Side-chain preferences of a minibinder for a Planktothrix mobilization protein

The target is a mobilization protein from Planktothrix, or possibly one domain of it. Its site is a largely hydrophobic helical surface in the C-terminal half of the chain, bordered by polar residues.

Target sequence: MKNPTKFQNQSKLKRIDVRVSEAELLLLQQYSTERQLSISEYVRRCSLSRNLPRPPTHSSKTTLSILVSKLIEELSALNTIARSSNHPDISERAVSIAQLLSEISQVSL

Starting binder, 72 residues: SEEEEEEEESEDEEEFRRRRAEEFARLKAMAAGYARDYMEAAKDGETGQAFVARNQPPMRDFQGRLEAFIAQ

Predicted structure:
Amino acid sequence: MKNPTKFQNQSKLKRIDVRVSEAELLLLQQYSTERQLSISEYVRRCSLSRNLPRPPTHSSKTTLSILVSKLIEELSALNTIARSSNHPDISERAVSIAQLLSEISQVSL
Amino acid sequence: SEEEEEEEESEDEEEFRRRRAEEFARLKAMAAGYARDYMEAAKDGETGQAFVARNQPPMRDFQGRLEAFIAQ
């Protein structure tokens, strides 16, 4: 019976103290919150690991990107229904998809 | 000489943007066409399922084009 990495070193953490200005603290709070991390975890990842979780899409939150994401979700749902050979409410999905496609066709870039 | 490439990038970038605008215009026209097709499928019920099965491969290609366009 093998328990991988159940107890590896993560329960025995050491502590460092770092002084920051009030302005720096506000920035750290903002940056860590944007990435859904605690301040401590944000600082640790920035100093040691270079793999930060991506913030929720901030530069790709255009109207087009949002509509395309919703379209993909609806097409996937419709495809699942079509595969099951059960198609209650296929019409409702088709209307929703048609509406998203119409909105995409009217996006200005 | 091979390390100097300044002024030509500006003109190339404008051509790229023009080509990109043309590509998006085609994508919008495709989206409008698909919107009409799906609205018609919604009216047909049983044929709506047959329509979806027939049109998923082209729609998958269209999805890929939209995603690639956004990523540029």

The binder's first helix lies along target residues S91 to L109, while its second follows the stretch from L64 to A82. Each mutant is compared with the parent sequence, the best design up to that point, and substitutions always refer to the binder. All structures and binding outcomes here are predicted, and none has been measured.

The first mutant, K28S/A35M/E46R, is strongly disfavored by the calculation. In the parent, binder K28 hydrogen-bonds to the backbone of target V107, and A35 nestles against target A98, L101 and S102. The mutant cannot be placed reliably, perhaps because serine is too short for that bond or methionine too large for the alanine's space.

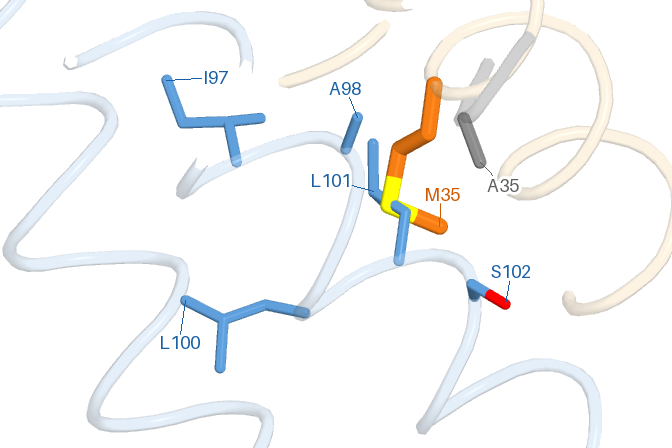
A35M is overlaid on the parent pose near target A98, L101 and S102, with the old side chain gray, the new one orange and target residues blue. Here and below, any dashes link polar atoms that lie close in one sampled model; the discussion ignores those that don't recur across predictions.

Y38F/Q49R/Q56P is expected to hurt badly. Binder Y38, which rests on target L75, A94, I97 and A98, loses its hydroxyl, while proline enters the second helix and may distort it. No dependable complex emerges to separate these effects.

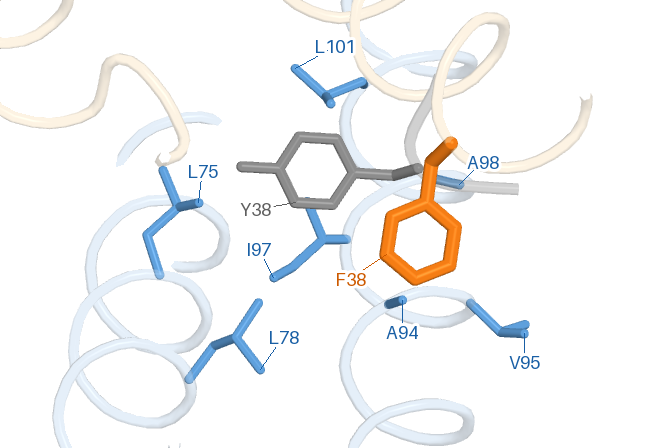
Y38F is overlaid on the parent pose beside target L75, A94, I97 and A98.

The calculation favors G48V/E67L/I70L. Binder L67 keeps the contact with target I72, plausibly a better partner for leucine than for charged glutamate. L70 retains target L64, S65 and V68 and adds packing and a backbone hydrogen bond with K61, while binder V48 only grazes the target. Elsewhere, binder Q56 gains target N79 and Y38 loses target L75. All three substitutions are carried forward, with their separate contributions unresolved.

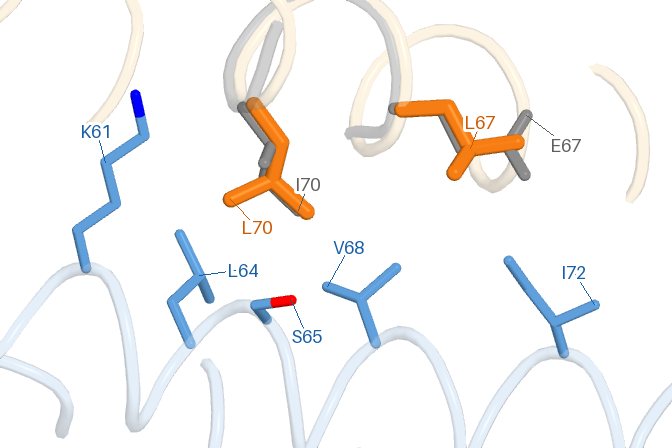
I70L and E67L appear with target K61, L64, S65, V68 and I72.

V48T/V52L/F69M is heavily disfavored against this new parent and yields no trustworthy pose. Binder V52 normally meets target L78 and I90, and F69 covers target L64 and L109. Both replacements remain hydrophobic, so shape may matter, although the added polarity at position 48 could also contribute.

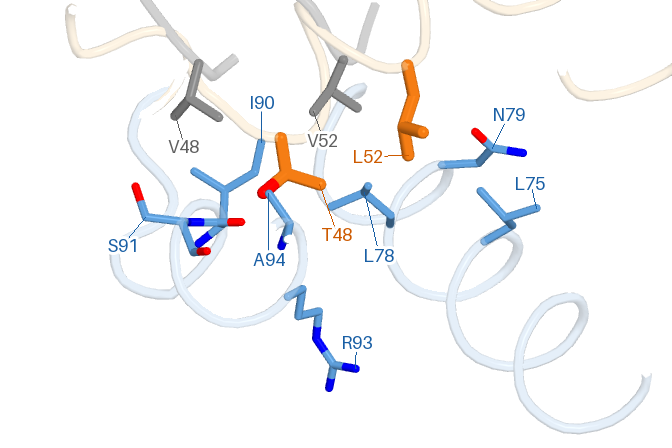
V52L and V48T are overlaid on the parent pose near target L78, I90 and A94.

Y38W/Q63R/L70P is expected to hurt greatly. Tryptophan may crowd target A94, I97 and A98, arginine brings charge beside target I72, and proline probably disturbs the helical turn facing target K61. These remain inferences, since the binder's placement is uncertain.

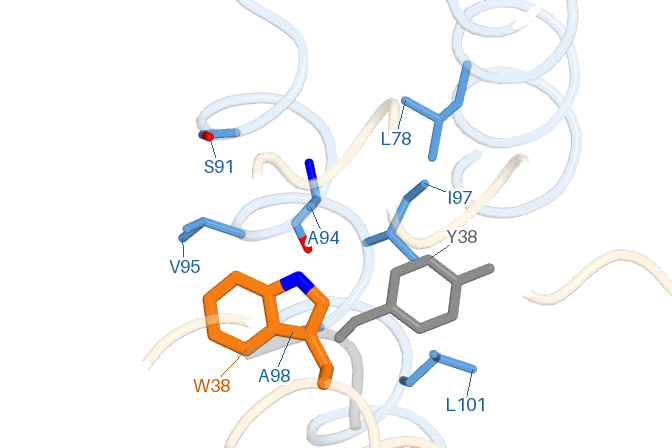
Y38W is overlaid on the parent pose against target A94, I97 and A98.

For Y38F/Q56H/F69Y, the calculation is again strongly unfavorable. Both aromatic positions keep their partners, and F38 adds target L101. However, H56 loses the glutamine's hydrogen bond to target N79, and binder Q49 leaves target I90. Those losses may explain the result, though the changed ring hydroxyls could matter too.

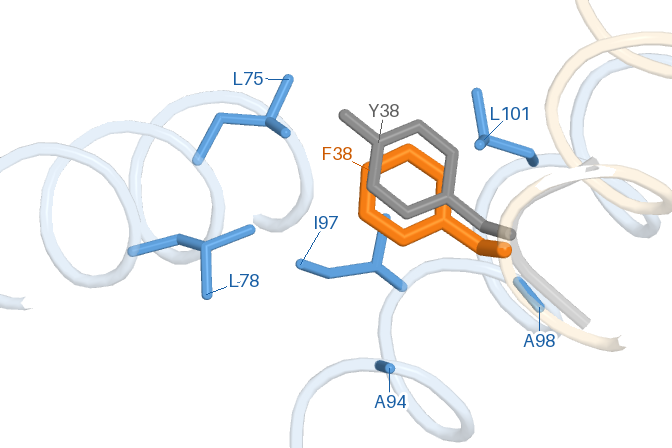
Y38F is shown among target A94, I97, A98 and L101.

R20Y/K28E/L70Q is sharply disfavored, with no settled binding mode. It removes a positive charge near target K61, but glutamate cannot donate the lysine's hydrogen bond to target V107, and glutamine is probably too polar for target L64 and V68.

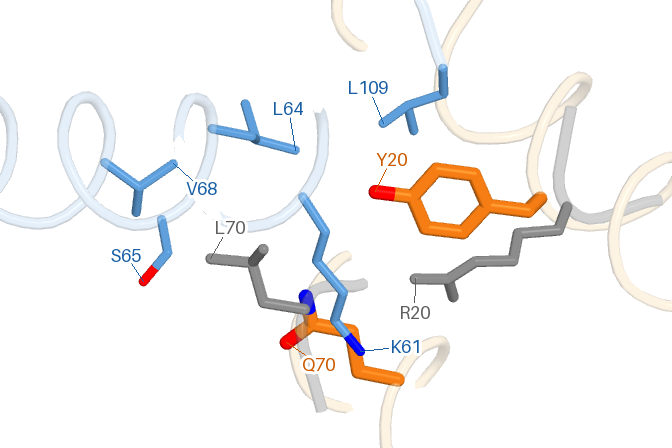
L70Q and R20Y are overlaid on the parent pose near target K61, L64 and V68.

V48Y/Q63W/L70D is expected to do considerable harm. Large rings replace side chains near target I90 and I72, and a carboxylate replaces the leucine against target L64 and V68. Crowding and the cost of burying charge are both plausible, but there is no reliable pose to inspect.

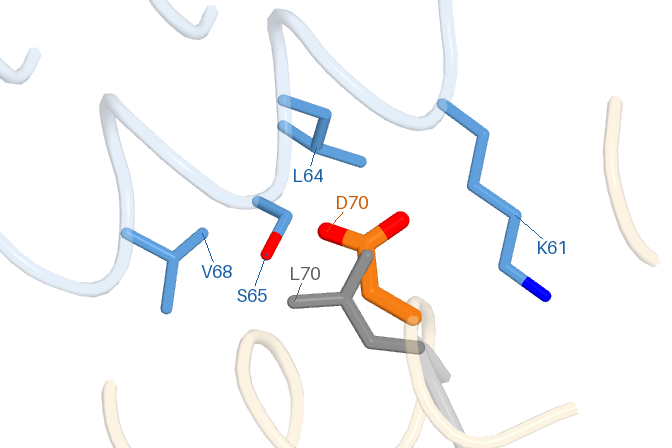
L70D is overlaid on the parent pose beside target K61, L64, S65 and V68.

D44S/G45P/A53E is expected to help. The contacts do not explain why: S44 has no consistent partner, P45 brushes target S91 as glycine does, and E53 just reaches target A82. Proline might stiffen the loop between the binder's helices, but its effect is not isolated. All three substitutions join the parent sequence.

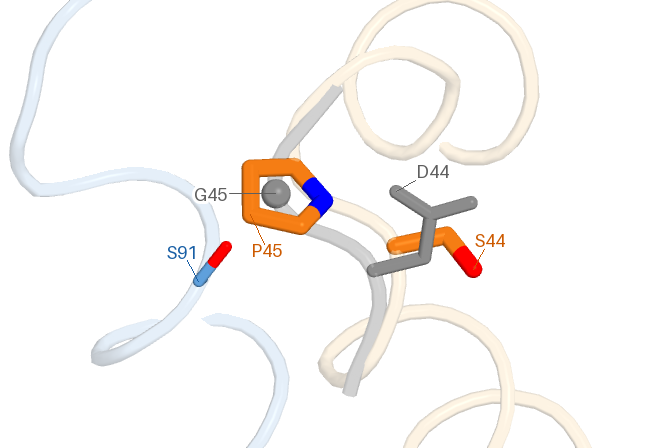
G45P and D44S are shown with target S91.

The calculation strongly disfavors K28M/M39I/Q49N. The binder shifts, and M28 meets target L71, L101 and I104 in place of S105 and V107. I39 moves onto target A94. The shorter N49 bonds to target H87, giving up the glutamine's hydrogen bonds to the backbone of target A82 and N86. The lost polar contacts may help hold the parent in register.

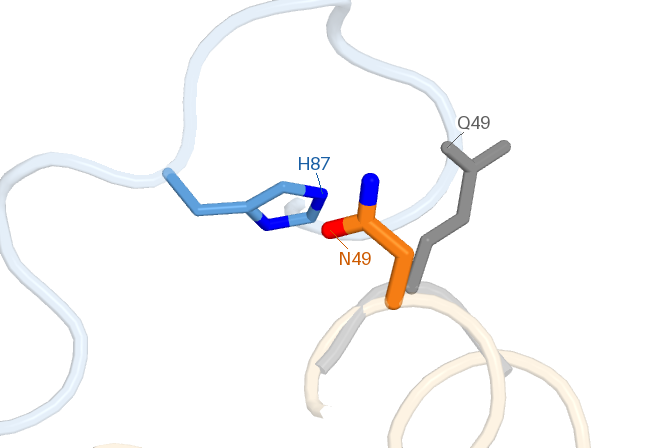
Q49N is shown beside target H87.

A31I/Y34F/V52L is expected to hurt severely and leaves the pose unresolved. Binder A31 fits against target L101, I104 and S105, where isoleucine may lack room. Y34 loses its hydroxyl beside target L101, and the recurring V52L adds bulk against target L78.

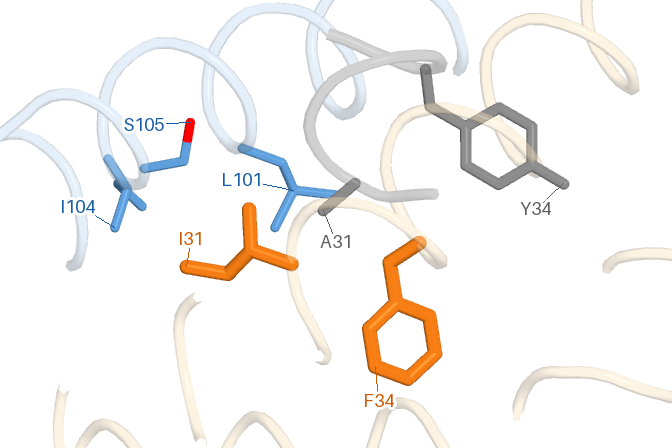
A31I and Y34F appear with target L101, I104 and S105.

E6D/R20M/M39Q makes little predicted difference, and the parent is retained. Position 6 has no steady contact, M20 removes the like-charge pairing with target K61, and Q39 only skims target V95 and A98, where methionine packs. Either these interactions matter little or their changes offset each other.

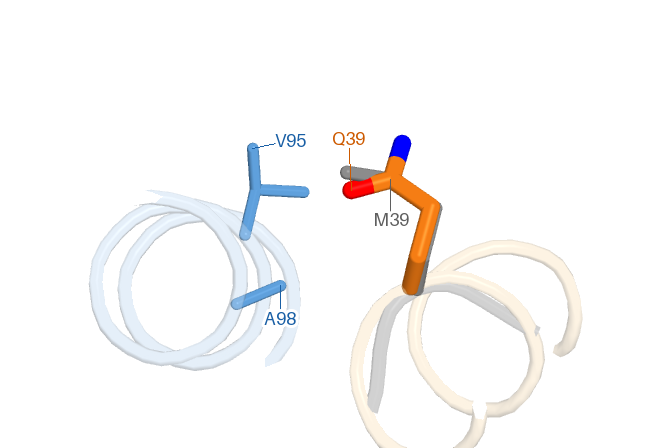
M39Q is shown with target V95 and A98.

M39S/M59F/L70F is markedly disfavored by the calculation. S39 gives up most of the packing at target V95 and A98, and F70 loses target K61. Binder Q49 also loses target N86 and I90, and Q56 its packing on target N79. New contacts, including F59 with target L71, apparently cannot compensate.

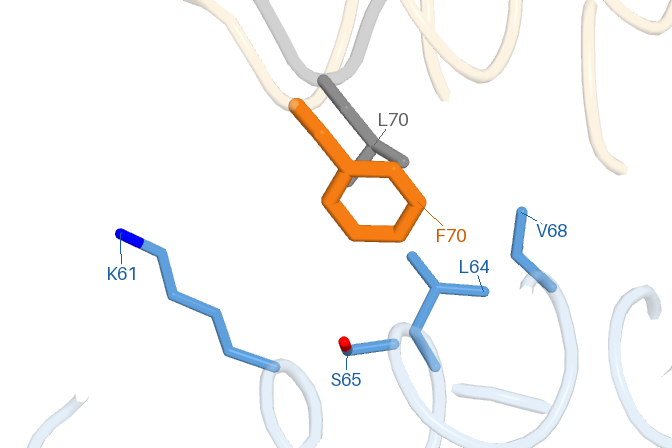
L70F appears with target K61, L64, S65 and V68.

K28V/Y38I/Q72R is expected to hurt substantially, and no convincing complex is obtained. Valine cannot make the side-chain bond to target V107, and isoleucine may cover target A94, I97 and A98 less well than a ring. Binder Q72 bonds to target K61 through its backbone, which arginine could in principle still do.

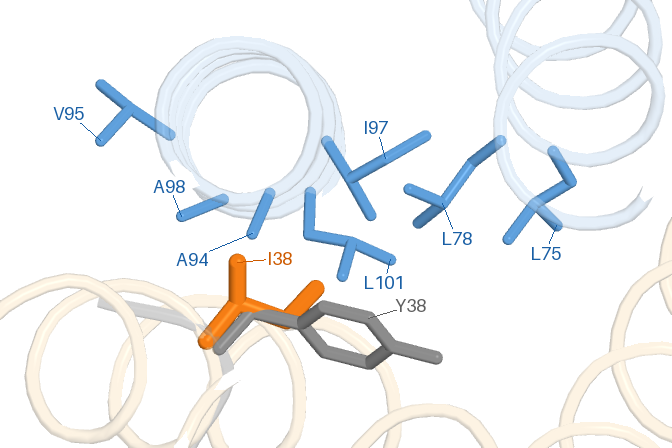
Y38I is overlaid on the parent pose near target A94, I97 and A98.

The calculation heavily disfavors A35L/V48K/L70A and cannot position it with confidence. Leucine may overfill the space by target A98 and L101, lysine puts charge against target I90, and alanine probably leaves target L64 and V68 poorly covered.

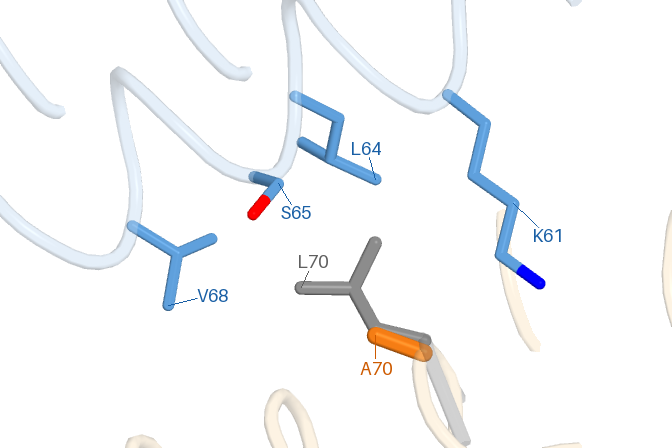
L70A is overlaid on the parent pose beside target K61, L64, S65 and V68.

S10D/Q49R/L70I is roughly neutral in the calculation and is not carried forward. D10 has no regular partner, R49 trades hydrogen bonds to the target backbone for packing on A82, and I70 keeps target L64, S65 and V68 but loses K61. These bonds thus seem dispensable here, perhaps offset by new packing of binder P45 on target I90 and binder V48 on target L78 and A94.

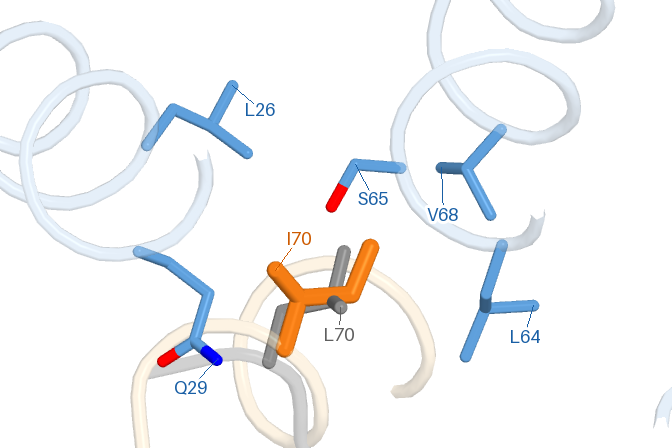
L70I is shown with target L64, S65 and V68.

K28W/M59V/L70Y is expected to hurt a great deal. It replaces the lysine bonded to target V107, shortens the side chain spanning target L75 and L101, and sets a large ring by target L64 and V68. Without a credible pose, the cause stays open.

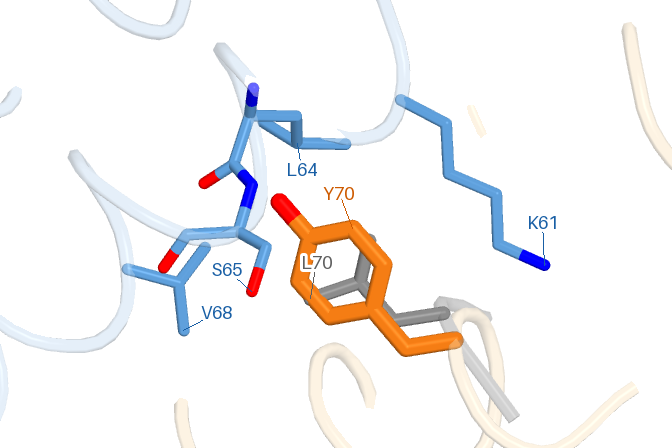
L70Y is overlaid on the parent pose near target K61, L64, S65 and V68.

The best design combines G48V/E67L/I70L with D44S/G45P/A53E. The calculation strongly favors it over the start and models its interface with confidence.

Final sequence: SEEEEEEEESEDEEEFRRRRAEEFARLKAMAAGYARDYMEAAKSPETVQAFVERNQPPMRDFQGRLLAFLAQ

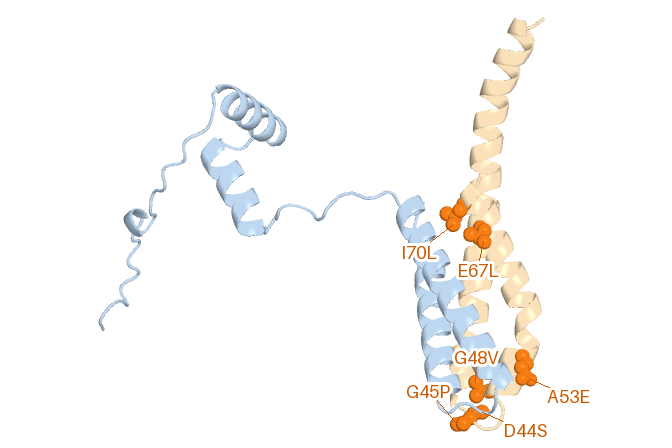
The final complex shows the target in pale blue, the binder in pale orange and side chains that differ from the start as orange spheres.

Because every mutant changes several residues, the preferences of individual positions are inferred. On the binder's first helix, the predictions favor aromatic F24, Y34 and Y38, small A31 and A35 against target L101, and K28 reaching the backbone of target V107. On the second, they favor hydrophobic V48, V52, M59, L66, L67 and F69, with leucine or isoleucine at position 70 against target L64 and V68. Binder Q56 supplies a hydrogen bond to target N79, and the favored loop carries S44 and P45. Binder positions 20, 39 and 49 allow some variation. The predictions argue against enlarging binder residues 31, 35 or 52, replacing K28 or Y38, placing proline within the second helix, or giving position 70 a polar, aromatic or very small side chain.